Interviewer: The target is a metallopeptidase from Actinomadura, possibly just one domain of it: MRGPAAAPAALLAATLALGACGGDGPDGPDAPGASGTAETLTAPGTTPLPVTTPASGALDRAAATALKAAPGTVLTSVEREGDGWEVRLVAPDGAERELTVDGAGTEVVRDEPEPEDRADREENLRRVRRAKLDYRDAADAMRATVPGARVTELELDERRGALVWEGDAVGPDGARRTVEIDARTGRVLRR

The starting design is a 64-residue minibinder: MVLDLDDEEIRRLYIVYQQILANRDDAPYRAAYGSDERMQLAIRVYRTPEGRALFERARRNLEA

In silico complex, binder last:
């Protein structure tokens, strides 16, 4: 993977020149208000007893760490658990593994196979093969649905006949959100 | 300006853009996306004919 595209050209700051632009095709999103200095403070008193909110990107790091430790698998669940992350992955034969990664997402601290029978393996394979989105797509959809969200869980599951990524997150205001994203189309089915 | 983004990155940006379209009528949502780098990148891709063609291909791939 190439280094991050921090290139300033990707941020052309295409300022919406109000009234002078002459109409740039399709309706684009509005520019937000002035972006002030990014404060590192959290909103005090917004959440009475918050679960430890993970650092931005920690889910992504935990997932990547787990996948590196389990080559050839497909991630089907990543969940904040206490100060760490539980990651479930499906191997090519349908076997499920569960890894625990530390809270920063940098080190596998536990790696155990899940007990399961042949029917479970076959169901795991059917689910992974039907999905068109992986956990990265789901995380992107979560963050685009709830801007500023700190994602705490993604799980590939079936709901009401649809294969979905179900995501949980804490928004920048401390509120908890659950979102269901169609695992084949990327459409948000419930929010 | 669409750098040589692979199909995976295009799919991910397409999915981001779909959420932008789905939520653009919500004023608090609109206020949030101007400083989000991935959301802004998705918008910039959409604004070019090449980017729209890549997004259309991503849509077709998901529907296949």
């Amino acid at each position: 993977m190439r280094g991050p595209a921090a290139a300033p050209a990707a941020l052309l700051a295409a300022t919406l020149a109000l009234g002078a632009c002459g109409g740039d095709g399709p309706d684009g999103p509005d520019a937000p208000g002035a972006s002030g200095t990014a404060e590192t403070l959290t909103a005090p008193g917004t959440t009475p007893l918050p679960v430890t909110t993970p650092a931005s990107g920690a889910l992504d790091r935990a997932a990547a760490t787990a996948l590196k430790a389990a080559p050839g698998t497909v991630l089907t669940s990543v969940e904040r658990e206490g100060d760490g992350w539980e990651v479930r992955l499906v191997a090519p034969d349908g076997a499920e593994r569960e890894l625990t990664v530390d809270g920063a997402g940098t080190e596998v601290v536990r790696d155990e196979p899940e007990p399961e029978d042949r029917a479970d393996r076959e169901e795991n394979l059917r689910r992974v093969r039907r999905a068109k989105l992986d956990y990265r797509d789901a995380a992107d959809a979560m963050r685009a649905t709830v801007p500023g969200a700190r994602v705490t869980e993604l799980e590939l599951d079936e709901r009401r006949g649809a294969l979905v990524w179900e995501g949980d997150a804490v928004g920048p205001d401390g509120a908890r959100r659950t979102v269901e994203i169609d695992a084949r189309t990327g459409r948000v089915l419930r929010r | 300006m669409v750098l040589d983004l692979d199909d995976e990155e295009i799919r991910r940006l397409y999915i981001v853009y779909q959420q932008i379209l789905a939520n653009r009528d919500d004023a608090p949502y609109r206020a949030a996306y101007g400083s989000d780098e991935r959301m802004q990148l998705a918008i910039r891709v959409y604004r070019t004919p090449e980017g729209r063609a890549l997004f259309e291909r991503a849509r077709r791939n998901l529907e296949a």

Where do they meet?

Designer: Mainly along a target helix with charged R136, D137 and D140, followed by small A141 and A144. On binder helix 1, E8, R11 and R12 form salt bridges with those charges, while I15, V16 and Q19 cover the alanines. Binder helices 2 and 3 reach target P147, and helix 4 touches target K132. Every structure and binding outcome here is computed, and none is measured.

Interviewer: What does Q19→N do in helix 1?

Designer: Predicted affinity is lower than for the starting design. Q19 lies against target A141 and A144 and hydrogen-bonds to the backbone of target G186. Asparagine, one carbon shorter, keeps A144 but bonds to target T145 instead, and the binder shifts. Glutamine's reach probably matters, and it stays.

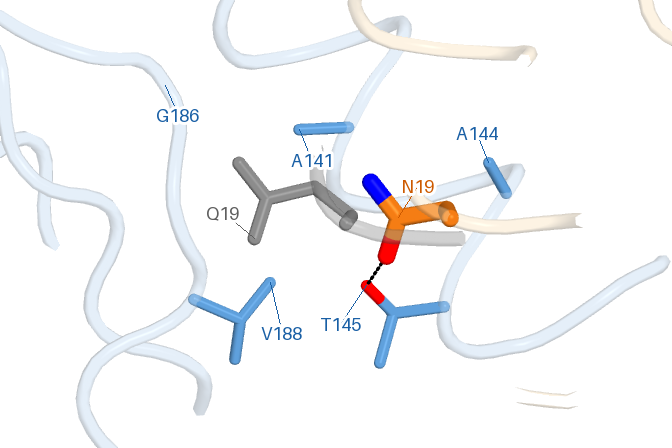
Q19→N near target A141, A144, T145 and G186, with the old side chain gray, the new one orange and target residues blue. Each close-up shows one of several predicted models, with close polar atoms joined by dashes; some don't hold up in repeat predictions, and the text doesn't count them.

Interviewer: And Y33→F, in helix 2?

Designer: Predicted affinity is essentially unchanged. The pose moves, but neither ring makes a lasting target contact, so the hydroxyl seems to matter little here. Tyrosine is kept.

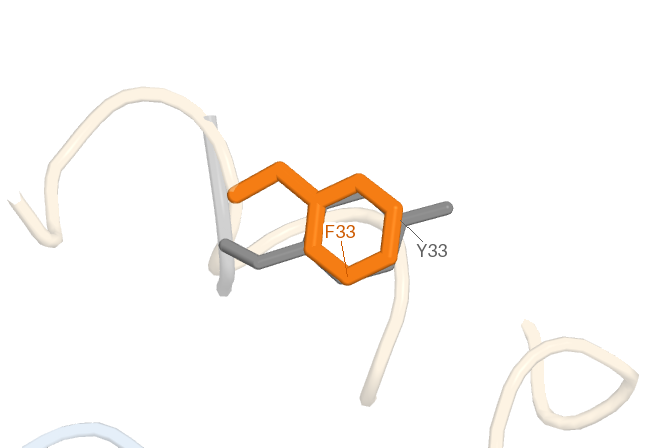
Y33→F, with no target residue close enough to draw.

Interviewer: What about Q19→Y/I43→F, in helices 1 and 3?

Designer: This mutant is predicted to bind far more weakly than the starting design, and it has no reliable pose. Tyrosine may be too bulky for glutamine's place beside the target alanines. I43 has no steady target contact, but phenylalanine there could disturb the binder's own packing. Either could be responsible.

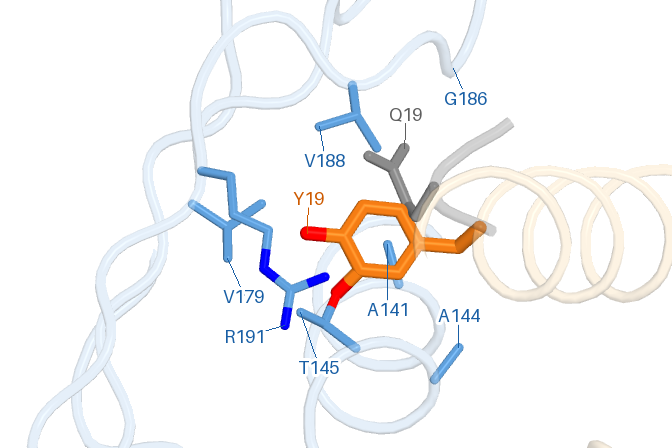
Q19→Y near target A141, A144, T145 and G186.

Interviewer: How does Q18→M fare in helix 1?

Designer: Predicted affinity increases, making this the best design so far. Q18 has no consistent partner on the target, whereas methionine rests against target R187 in a shifted pose. Its flexible, nonpolar side chain plausibly suits the hydrocarbon stretch of that arginine. M18 is carried forward.

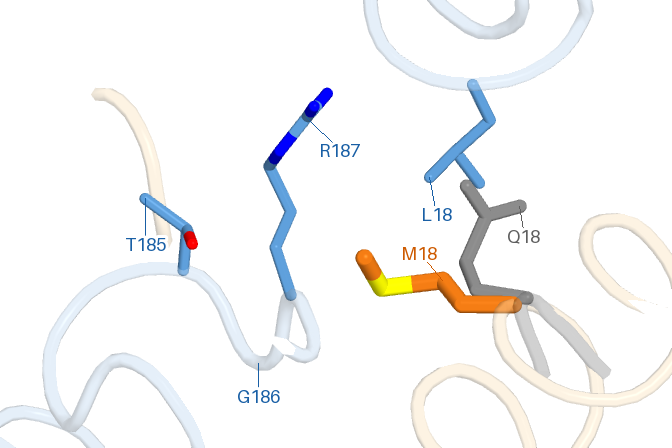
Q18→M near target T185, G186 and R187.

Interviewer: Suppose we add E56→K in helix 4.

Designer: It is inferior by the score to the Q18→M design. The pose shifts, but neither side chain steadily touches the target, so the contacts don't explain the loss. E56 stays.

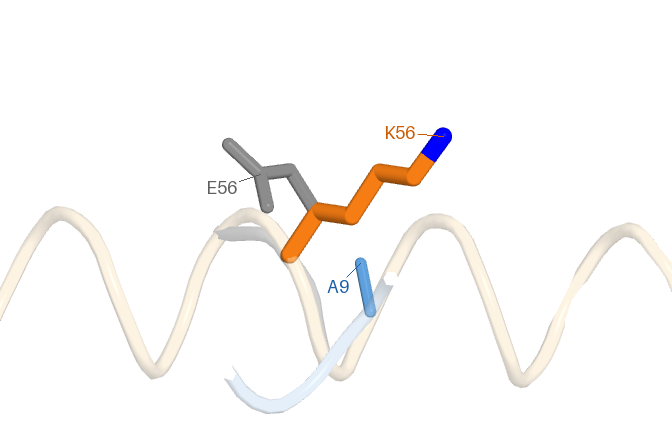
E56→K near target A9.

Interviewer: And R52→E/L62→M, both in helix 4?

Designer: Predicted affinity is much lower than for the best design so far. L62 normally leans on target K132 and shares a backbone hydrogen bond with it, while R52 makes no regular target contact. The mutant cannot be placed with confidence, so I can't separate the charge reversal from the leucine replacement.

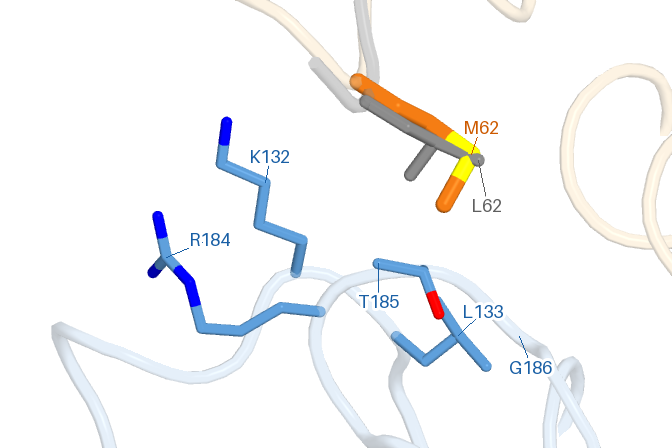
L62→M near target K132, L133 and R184.

Interviewer: What happens with I15→L/R30→L, in helices 1 and 2?

Designer: Predicted affinity decreases sharply, so neither is kept. I15 sits against target L133 and A141; leucine keeps L133 but trades A141 for target D137, a poorer partner for a nonpolar group. R30 only grazes target P32, and its replacement meets target L12 as the binder shifts. Isoleucine's shape may fit better, though the two mutations are confounded.

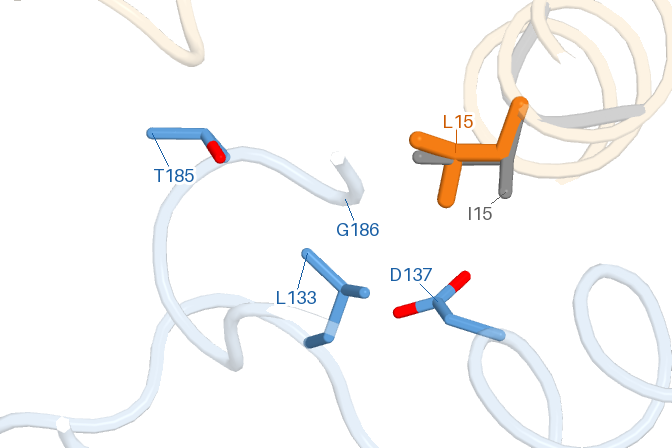
I15→L near target L133 and D137.

Interviewer: What about Y29→E, in helix 2?

Designer: The mutant is predicted to bind much more weakly. Y29 hydrogen-bonds to the backbone of target A144 and lies against target P147. Glutamate holds neither, and the binder takes a different pose. Aromatic rings pack well on proline, and a charged carboxylate is probably a poor substitute.

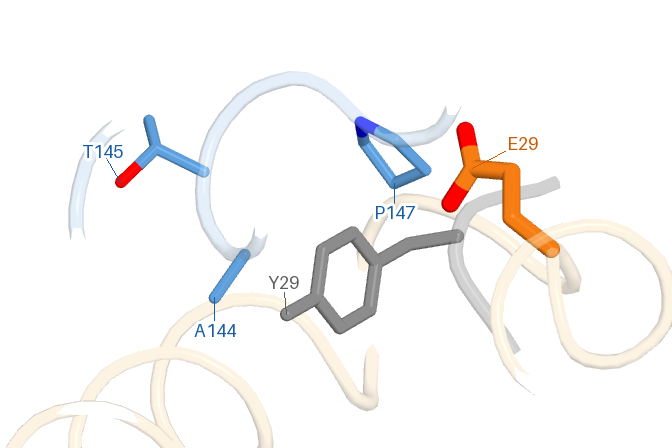
Y29→E near target A144, T145 and P147.

Interviewer: And V16→A/R30→L, again in helices 1 and 2?

Designer: It is far inferior by the score, and no dependable pose emerges. V16 covers target D140 and A144, and alanine may be too small to do that. But both mutants carrying R30→L fare badly, so removing that arginine could also be the cause.

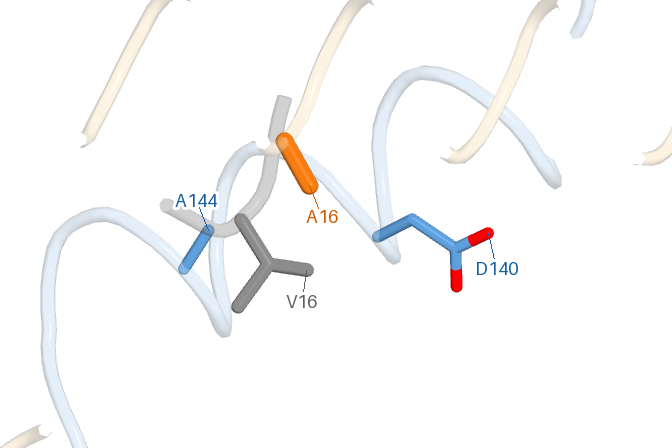
V16→A near target D140 and A144.

Interviewer: How about L21→H/R30→K, in the same two helices?

Designer: Predicted affinity stays about level, and the Q18→M design remains the best so far. Position 21 has no stable target contact with either residue. Lysine gives up R30's faint touch on target P32, and binder M39 leaves target P147 as the pose shifts. Keeping a positive charge at 30 may be why this pair is tolerated.

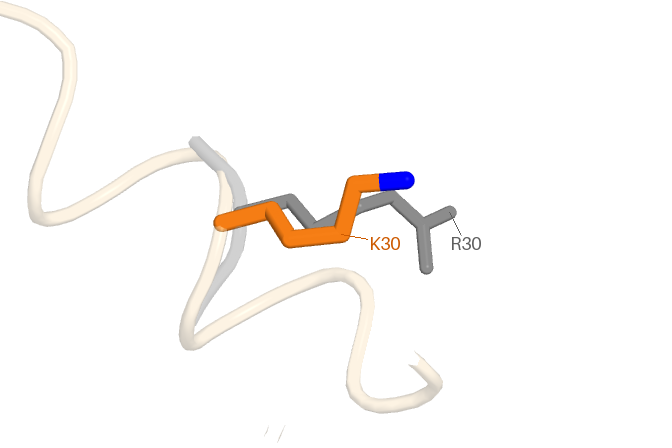
R30→K, with no target residue close enough to draw.

Interviewer: What does V16→I/L21→Y do in helix 1?

Designer: This mutant is predicted to bind more tightly and becomes the best design so far, with both mutations carried forward. In a different pose, I16 keeps valine's contact with target D140 but not A144. Y21 reaches target A13, in a loop near the N-terminus, where leucine had no steady partner. A broad ring suits such a small nonpolar residue, but this pair alone can't assign the credit.

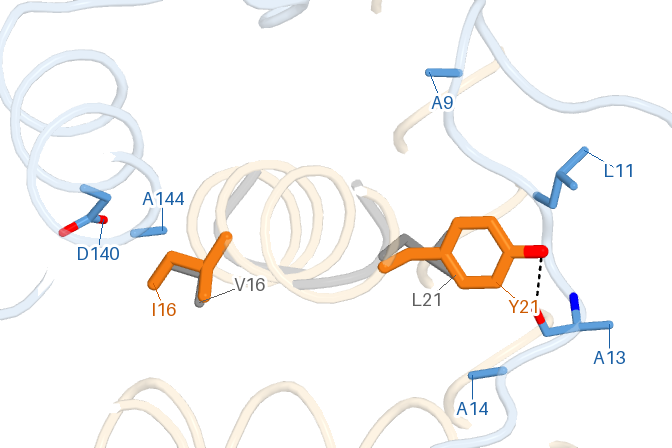
V16→I/L21→Y near target A13, A14, D140 and A144.

Interviewer: From there, what about E8→P/Y21→A, also in helix 1?

Designer: Predicted affinity decreases steeply, and the pose becomes uncertain. The pair removes the carboxylate that pairs with target R136 and the ring that meets target A13. Proline also lacks a backbone NH and may alter the start of the helix.

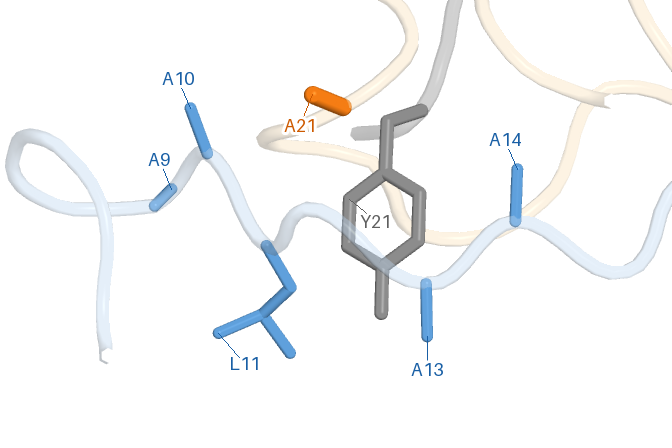
Y21→A near target L11, A13 and A14.

Interviewer: And N61→R, in helix 4?

Designer: It is far inferior by the score to the best design so far. The backbone hydrogen bond to target K132 survives, but the binder shifts: its Y29 loses a bond to the backbone of target T145, and its Y33 gains contact with target P147. Repulsion between the arginine and K132 is conceivable, though the contacts don't account for so large a loss.

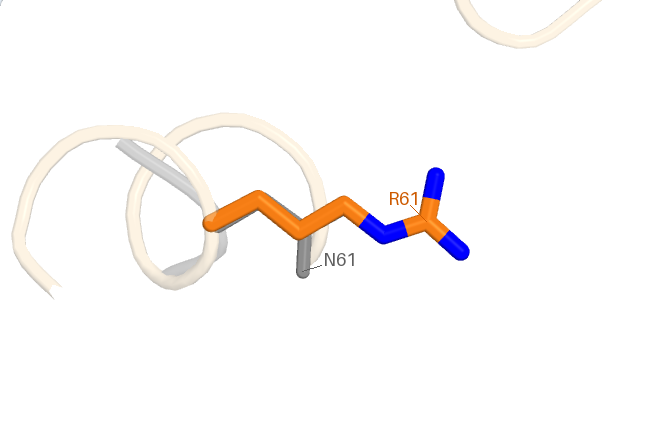
N61→R, with no target residue close enough to draw.

Interviewer: What does Y21→A do alone?

Designer: Predicted affinity is lower. The contact with target A13 disappears, and new contacts in the shifted pose, binder Q19 with target A141 and binder Y33 with target P147, don't compensate. This suggests the tyrosine contributes. The loss is milder than with E8→P/Y21→A, so E8→P probably does harm of its own.

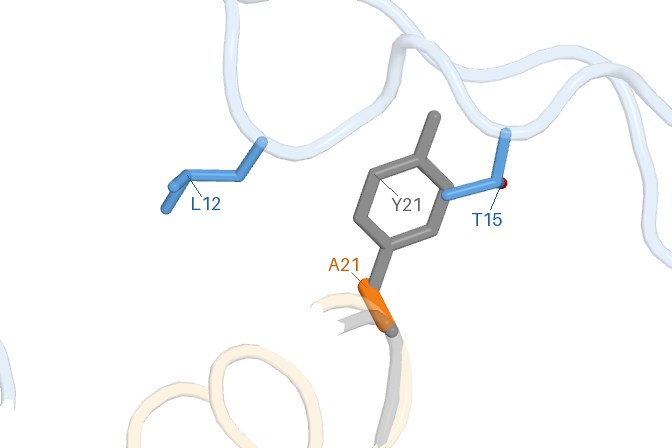
Y21→A near target L12 and T15.

Interviewer: And Y21→P?

Designer: Here predicted affinity is far lower. Proline also loses target A13, and although binder Q19 gains target A141, binder Y29 loses its bond to target T145. Proline probably distorts helix 1 as well, which would explain a larger penalty than alanine's.

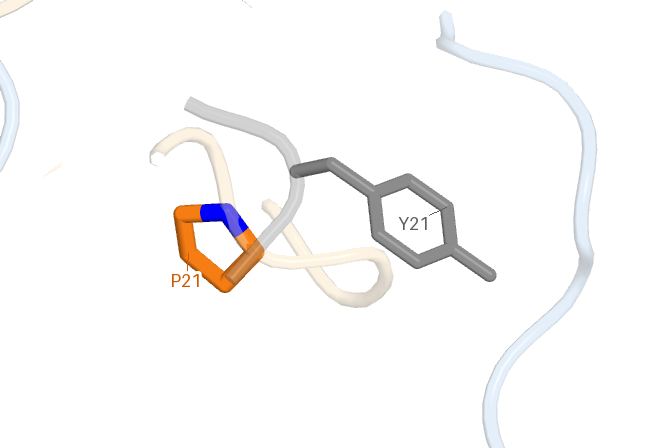
Y21→P, with no target residue close enough to draw.

Interviewer: What about G34→A, in helix 2?

Designer: Predicted affinity hardly changes, so glycine stays. Neither residue holds a target contact. As the pose shifts, binder Y29 moves its hydrogen bond from the backbone of target T145 to that of A144. Binder Y33 lets go of A144 while binder I16 gains it, and these exchanges appear to balance.

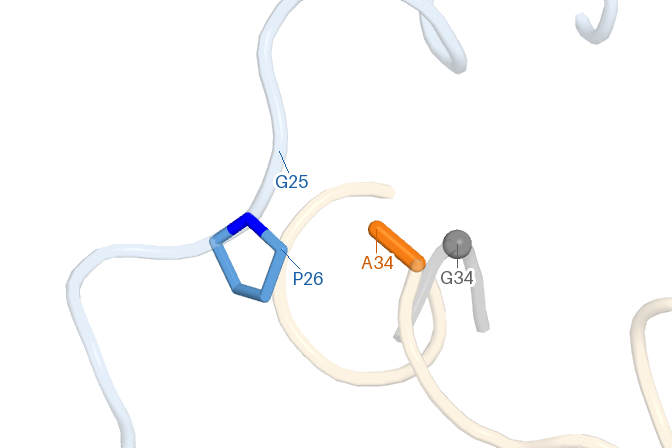
G34→A near target G25 and P26.

Interviewer: Which design is best overall?

Designer: The one carrying V16→I/Q18→M/L21→Y, with higher predicted affinity than the start and a confidently modelled interface: MVLDLDDEEIRRLYIIYMQIYANRDDAPYRAAYGSDERMQLAIRVYRTPEGRALFERARRNLEA

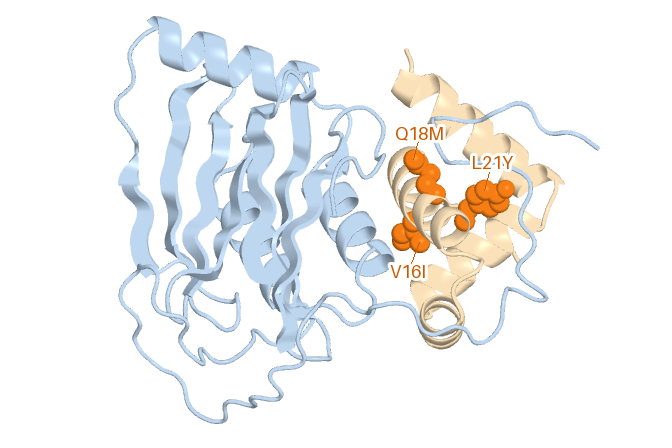
The whole final complex, with the target pale blue, the binder pale orange and side chains that differ from the start as orange spheres.

Interviewer: So what does this target want from a binder?

Designer: The predictions favor complementary charges along its helix: binder E8 against target R136, binder R11 against target D134 and D137, and binder R12 and R38 against target D140. Beside those, they favor branched nonpolar side chains, with binder I15 on target L133 and A141 and binder I16 on target D140, though mutations at both positions appear only in pairs. Position 19 prefers glutamine, long enough to reach the backbone of target G186.

Around that core, the predictions favor methionine at 18 against target R187, tyrosine at 21 against target A13, and tyrosine at 29, which packs on target P147 and hydrogen-bonds nearby. Binder N61 and L62 hold target K132.

They disfavor shortening Q19, shrinking Y21, putting proline in helix 1, placing glutamate at 29, and adding positive charge at 56 or 61. Leucine at 30 is suspect too, though never isolated. Even a position with no steady target contact can lower predicted affinity when mutated.